Side-chain preferences of a minibinder against a polyketide cyclase

The starting design was a 76-residue minibinder, modelled with two helices lying against a patch of loops and short helical segments on a polyketide cyclase.

Target sequence: MSVSYSISLPDPAQARGSEPSVSFTAHGADAFAEQLRDALADPAWFQRWLALQPDPDEVDPSMGITDPSATVTGQQADLRINLVATTSIPGDILKHRMHVLAGKHWELRNVR

Starting design: MSPELRAEVRRINDKFDRRMRIAKKNLEKLKQEILEAGPDDAAQQIADLEAIFAALFESFKQQHKEELEEAYRAAQ

Here is the predicted structure of the unmutated complex.
Amino acid sequence: MSVSYSISLPDPAQARGSEPSVSFTAHGADAFAEQLRDALADPAWFQRWLALQPDPDEVDPSMGITDPSATVTGQQADLRINLVATTSIPGDILKHRMHVLAGKHWELRNVR
Amino acid sequence: MSPELRAEVRRINDKFDRRMRIAKKNLEKLKQEILEAGPDDAAQQIADLEAIFAALFESFKQQHKEELEEAYRAAQ
């Protein structure tokens, strides 16, 4: 059984990381959910991020773990977007990916 | 085998041995964190975690083979 992470984007327009090729580009809830799911399930996203690192061989080899069964749903709630990611990816690795995707413009609300 | 190829093969083997060792240690640490948290479904969470790490281990084995094959090919 996978763990569910409830994530809030309080200002979705600002939910961008510093590197465009590995940042969110979404504007709506469904697109944010699809992009997060891709970052959890598809090794291509991590390989792009790894290629940007000054010393890729020194990156913790576990950071590239992927979960092809990950699911993400998104809902617009007033001015914010709420995402629920269900995945076996460990929380610290998920948090790293959220920081890369969204910069500091996200919050973890609940872990179930 | 040339000394250059022997050194390159050793470098590749050492890299993947280190990657495998670090990832296996990380898996064991994460399994212990699940056990310490004590969720009702701890065994299922551990099994799911082991499955996604097993896929990572298989990807390392495949990358290791590919790098060795390229090293031998480049030396011909």
């Amino acid at each position: 059984m996978s763990v569910s992470y409830s994530i809030s984007l309080p200002d979705p327009a600002q939910a961008r990381g510093s590197e465009p090729s590995v940042s969110f580009t979404a504007h709506g809830a469904d697109a944010f959910a699809e992009q997060l799911r891709d970052a959890l399930a598809d090794p291509a996203w991590f390989q792009r991020w790894l290629a940007l690192q000054p010393d890729p061989d020194e990156v913790d080899p576990s950071m590239g773990i992927t979960d092809p069964s990950a699911t993400v749903t998104g809902q617009q709630a007033d001015l914010r977007i709420n995402l629920v990611a269900t995945t076996s990816i460990p929380g610290d690795i998920l948090k790293h990916r959220m920081h890369v995707l969204a910069g500091k413009h996200w919050e973890l609300r609940n872990v179930r | 085998m040339s000394p250059e190829l022997r050194a390159e093969v050793r470098r590749i083997n050492d890299k993947f041995d280190r990657r495998m060792r670090i990832a296996k240690k990380n898996l064991e640490k994460l399994k212990q964190e699940i056990l310490e948290a004590g969720p009702d479904d701890a065994a299922q969470q551990i099994a799911d975690l082991e499955a996604i790490f097993a896929a990572l281990f298989e990807s390392f084995k495949q990358q290791h083979k590919e790098e060795l094959e390229e090293a031998y090919r480049a030396a011909q």

On binder helix 1, R18 and R19 formed salt bridges with target E58 and D57, respectively. Binder I22 rested on target P61, N26 hydrogen-bonded to target D60 and S62, and L30 met target P90. On helix 2, D48 hydrogen-bonded to the backbone of target M1, L49 lay against target P90, and I52 nestled among target I65, D67, S88 and I89. Binder F53 covered target S62 and I65, while F60 leaned on target P61.

All structures and mutation effects described here came from computational prediction, not measurement. Each variant was built on and compared with the baseline, the best design up to that point.

R18K, on helix 1, was predicted to be tolerated, with no real gain, so the starting design remained the baseline. Lysine only grazed target E58, where arginine had made a salt bridge. Keeping a positive charge near this acidic patch may have been enough.

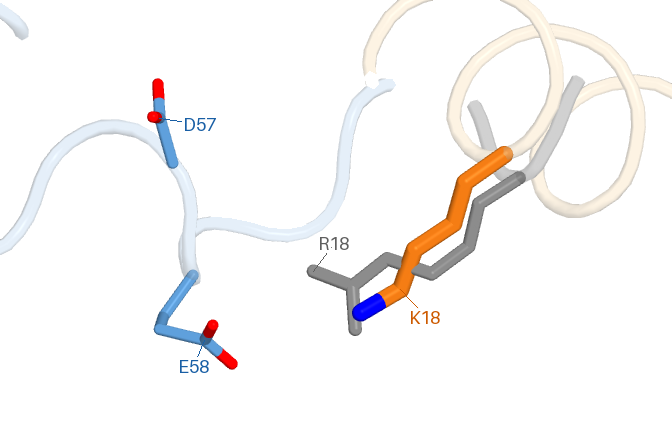
R18K near target D57 and E58, with the old side chain in gray, the new one in orange and target residues in blue. Dashes in these pictures mark polar contacts in a single prediction; the description keeps to bonds found in a majority of the models.

N26Q was strongly disfavored by the calculation. Glutamine still touched target S62 but lost the hydrogen bonds to both D60 and S62. The two side chains carry the same amide, so the extra methylene probably pushed that group out of register with its partners.

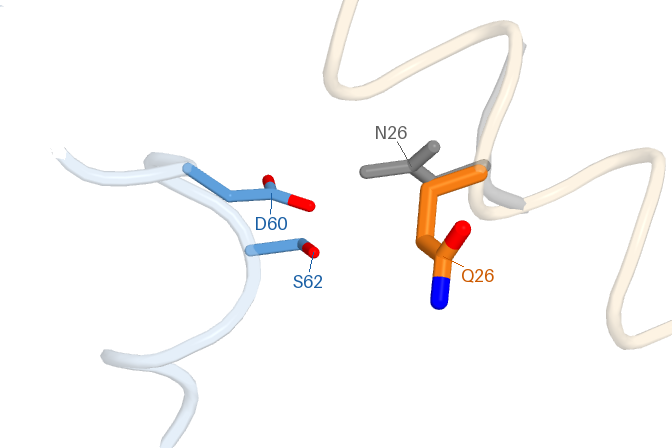
N26Q beside target D60 and S62.

I22L was predicted to destabilize the complex greatly. Both isomers rested on target P61, so the contacts did not explain the loss, although a difference in branching can alter a close fit.

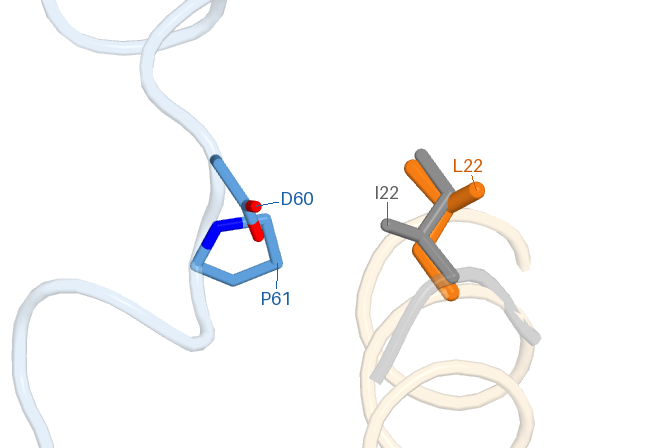
I22L with target D60 and P61.

L49Q, on helix 2, made the design far less likely to bind, by the model. Leucine had offered a nonpolar surface to the ring of target P90, and with glutamine the binder could not be placed reliably. A polar amide was presumably a poor match for that surface.

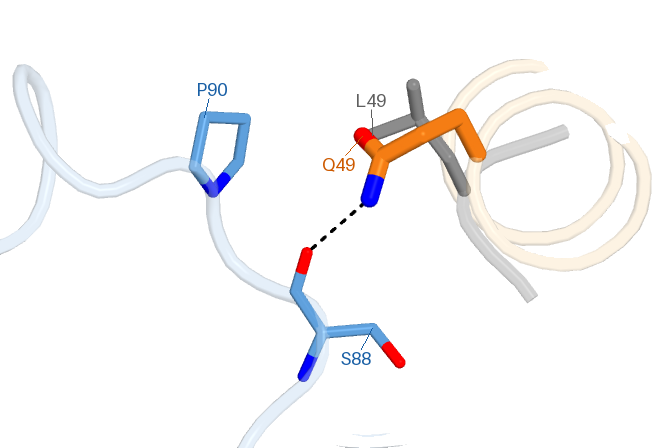
L49Q near target S88 and P90.

R19Y was predicted to stabilize the complex and became the baseline. Tyrosine gave up the salt bridge to target D57, but lay against that residue, hydrogen-bonded to its backbone and kept the contact with target P61. Binder K15 also came to rest on D57. A broad ring with a hydroxyl apparently suited this helical stretch of the target better than a flexible cation.

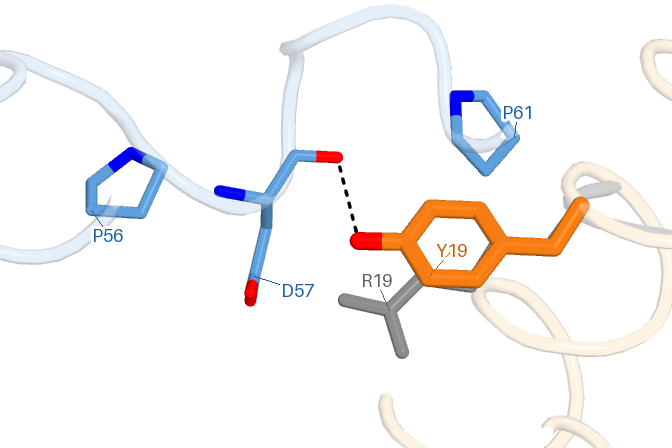
R19Y with target P56, D57 and P61.

The model judged I52M, on helix 2, highly damaging. Isoleucine had fitted among target I65, D67, S88 and I89, whereas the methionine variant yielded no dependable arrangement of the complex. These loops may need a compact, branched side chain, since hydrophobicity alone did not suffice.

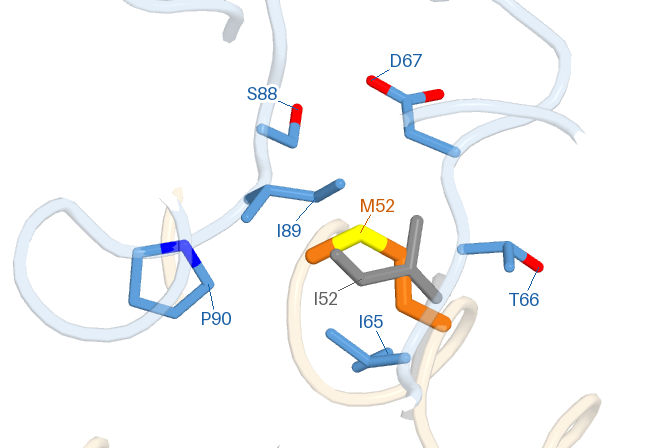
I52M among target I65, T66, D67, S88, I89 and P90.

With R18N, binding was much less likely in the model. In this baseline, arginine both paired with target E58 and hydrogen-bonded to the backbone of D57. The short, neutral asparagine held no lasting contact, and the effect spread along helix 1: Y19 no longer packed against target D57, nor I22 against target P61. Set beside R18K, this suggested a need for reach and positive charge.

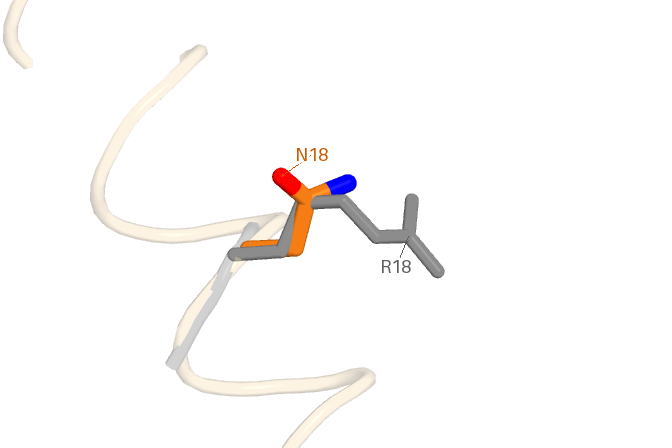
R18N, with the old binder laid onto the new pose and no target residue close enough to be drawn.

L30F was predicted to be advantageous and was carried forward, making the baseline R19Y+L30F. Leucine had touched target P90, and the larger phenylalanine reached I93 as well, plausibly burying more nonpolar surface. The gain came despite binder E33 moving close to the like-charged target D92.

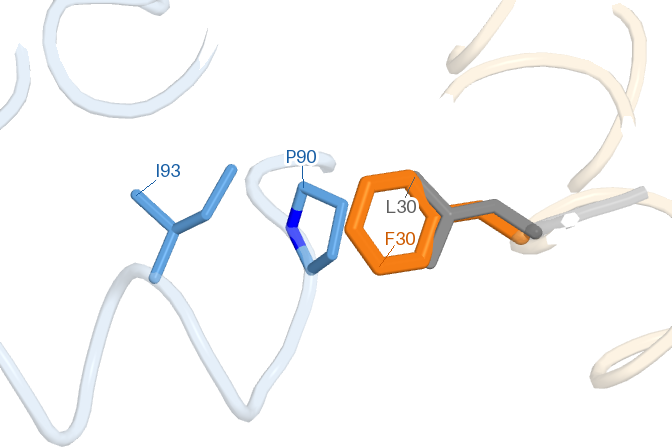
L30F beside target P90 and I93.

The calculation disfavored D48T. By this stage, the aspartate on helix 2 only brushed target M1, S2 and S88. Threonine settled against S88, but binder I52 lost its contact with target I89. Disturbing that neighbor may have cost more than the new contact supplied.

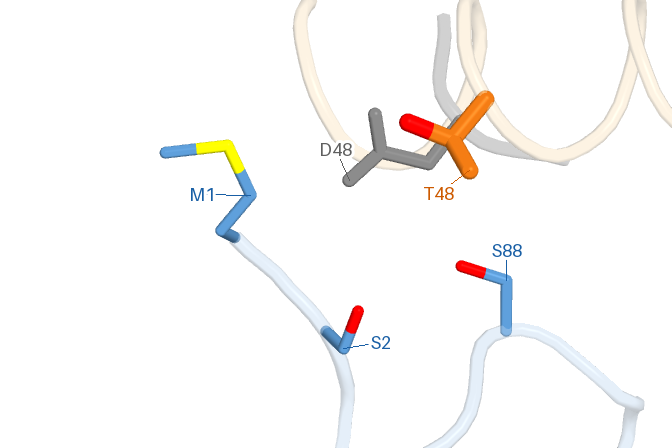
D48T near target M1, S2 and S88.

I52K was predicted to be severely destabilizing. Lysine lay along target D67 and formed a salt bridge with it, but abandoned target I65, S88 and I89. Binder L56 gained a contact with target S62, while I22 and N26 lost their packing against target P61 and S62, respectively. As with methionine, a long, flexible chain seemed unable to replace the shape of isoleucine, even with a complementary charge.

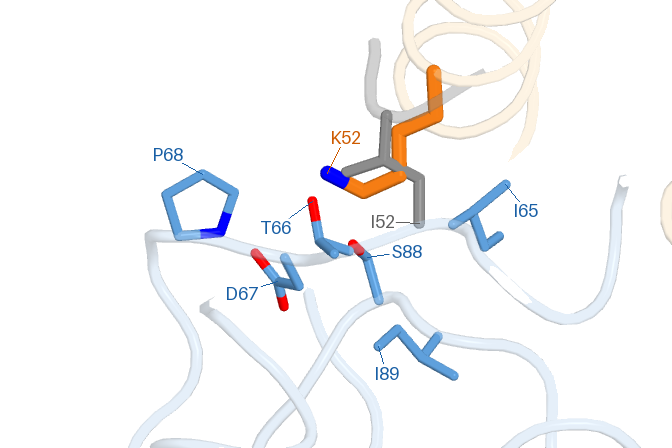
I52K among target I65, T66, D67, P68, S88 and I89.

R18Y was heavily disfavored by the model. Tyrosine merely skimmed target D57 and E58, with neither the backbone hydrogen bond nor the salt bridge of arginine. A large neutral residue had now fared as poorly as a small one, which pointed to charge as the likely requirement here.

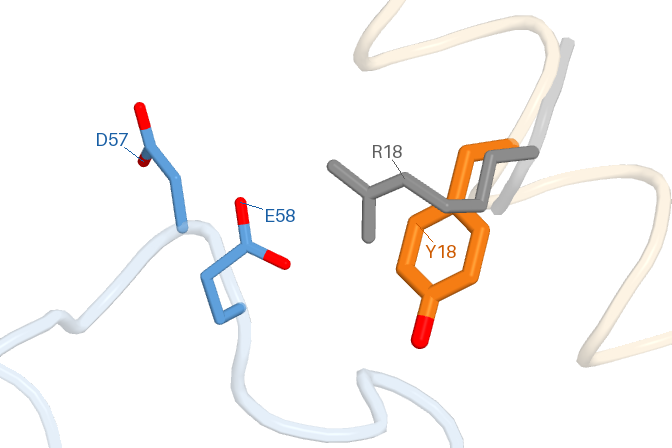
R18Y beside target D57 and E58.

F60L, on helix 2, made binding more likely, by the model, and joined R19Y+L30F in the baseline. Leucine sat on target P61 as phenylalanine had, and binder I22 lost its contact with that proline. The smaller side chain may have fitted more comfortably, but the contacts did not account for the gain.

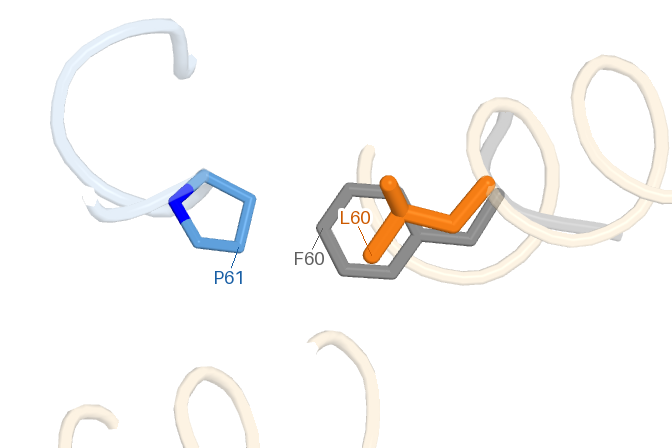
F60L with target P61.

D41H, in the loop between the binder's helices, was predicted to be neutral and was not kept. Histidine rested against target M1, which aspartate had scarcely reached, and binder L56 picked up target P61. Chain ends are often mobile, which may be why the contact with M1 added little.

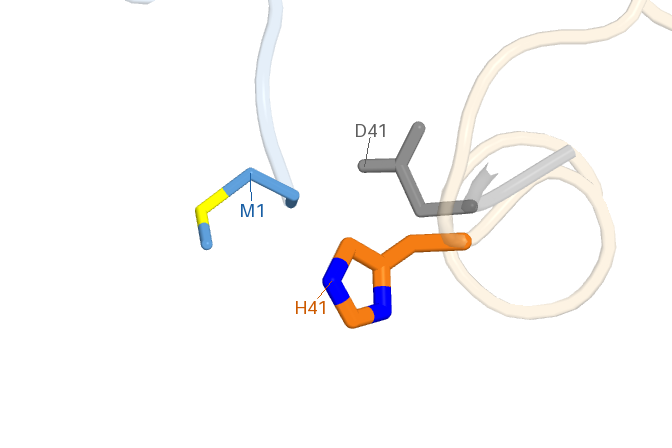
D41H beside target M1.

The calculation was indifferent to R11N, and the baseline stood. Arginine, early in helix 1, had formed a salt bridge with target D57, while asparagine found no consistent partner. That bridge appeared dispensable, perhaps because binder K15 and Y19 also engaged D57.

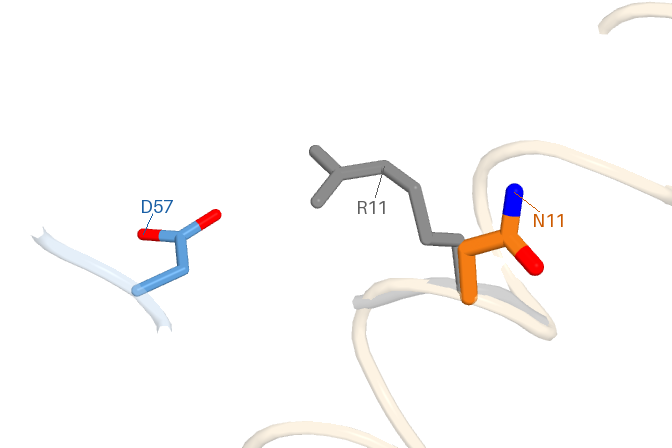
R11N with target D57.

R11E was predicted to be tolerated but offered no advantage, so arginine stayed. Glutamate likewise lost the bridge to target D57 and made no persistent contact. That even a charge reversal mattered so little suggested a peripheral position, where a side chain could turn toward solvent.

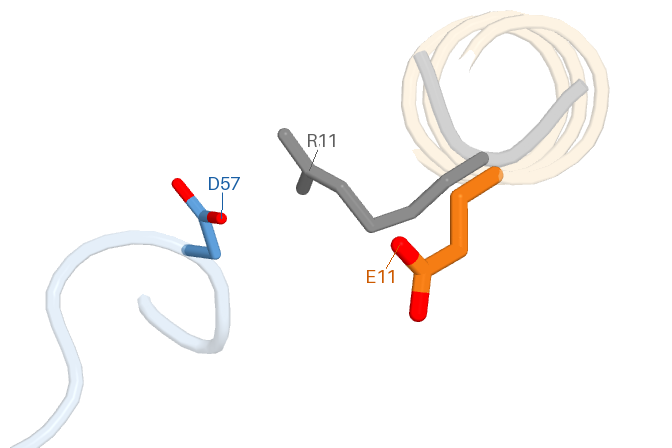
R11E with target D57.

A23K was predicted to be very damaging. The alanine on helix 1 had sat just within reach of target S62, and with lysine the model found no convincing placement for the binder. There was probably too little room for a long, charged side chain.

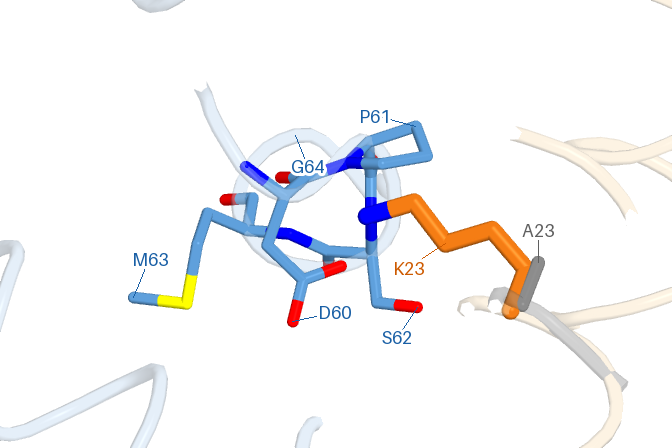
A23K, with the variant laid onto the earlier design's pose, near target D60, P61, S62, M63 and G64.

The best design overall was R19Y+L30F+F60L. It had a confidently modelled interface and was far more likely to bind than the start, by the model.

Final design: MSPELRAEVRRINDKFDRYMRIAKKNLEKFKQEILEAGPDDAAQQIADLEAIFAALFESLKQQHKEELEEAYRAAQ

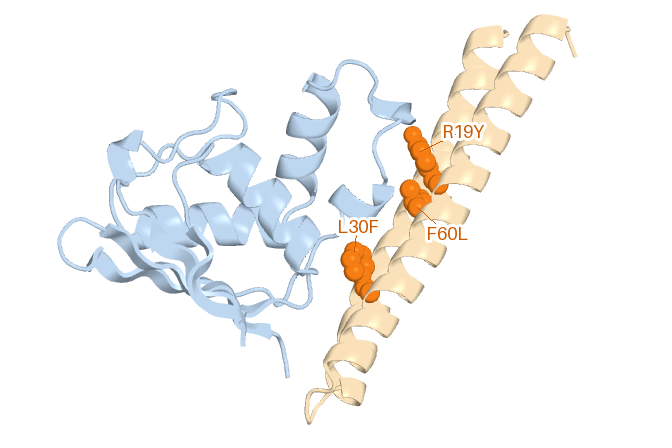
The final complex, with the target in pale blue, the binder in pale orange and the side chains of R19Y+L30F+F60L as orange spheres.

Taken together, the predictions favored a binder that met the target's acidic D57 and E58 with a positive charge at position 18 and a tyrosine at 19, and that offered asparagine at 26 to target D60 and S62. The rest of the core interface was nonpolar and sensitive to shape. The preferred binder residues were phenylalanine at 30 over target P90 and I93, leucine at 49 on target P90, isoleucine at 52 between the target's loops, and leucine at 60 on target P61. Isoleucine was preferred to leucine at 22, and binder F53 stayed against target S62 and I65, though it was never varied.

The predictions argued against neutral residues at binder position 18, a bulky charged residue at 23, a longer amide at 26, threonine at 48, a polar residue at 49 and long, flexible chains at 52. Positions 11 and 41 accepted the mutations tried. An added salt bridge or contact was no guide by itself, and the model appeared to favor side chains whose length and shape matched the target surface they faced.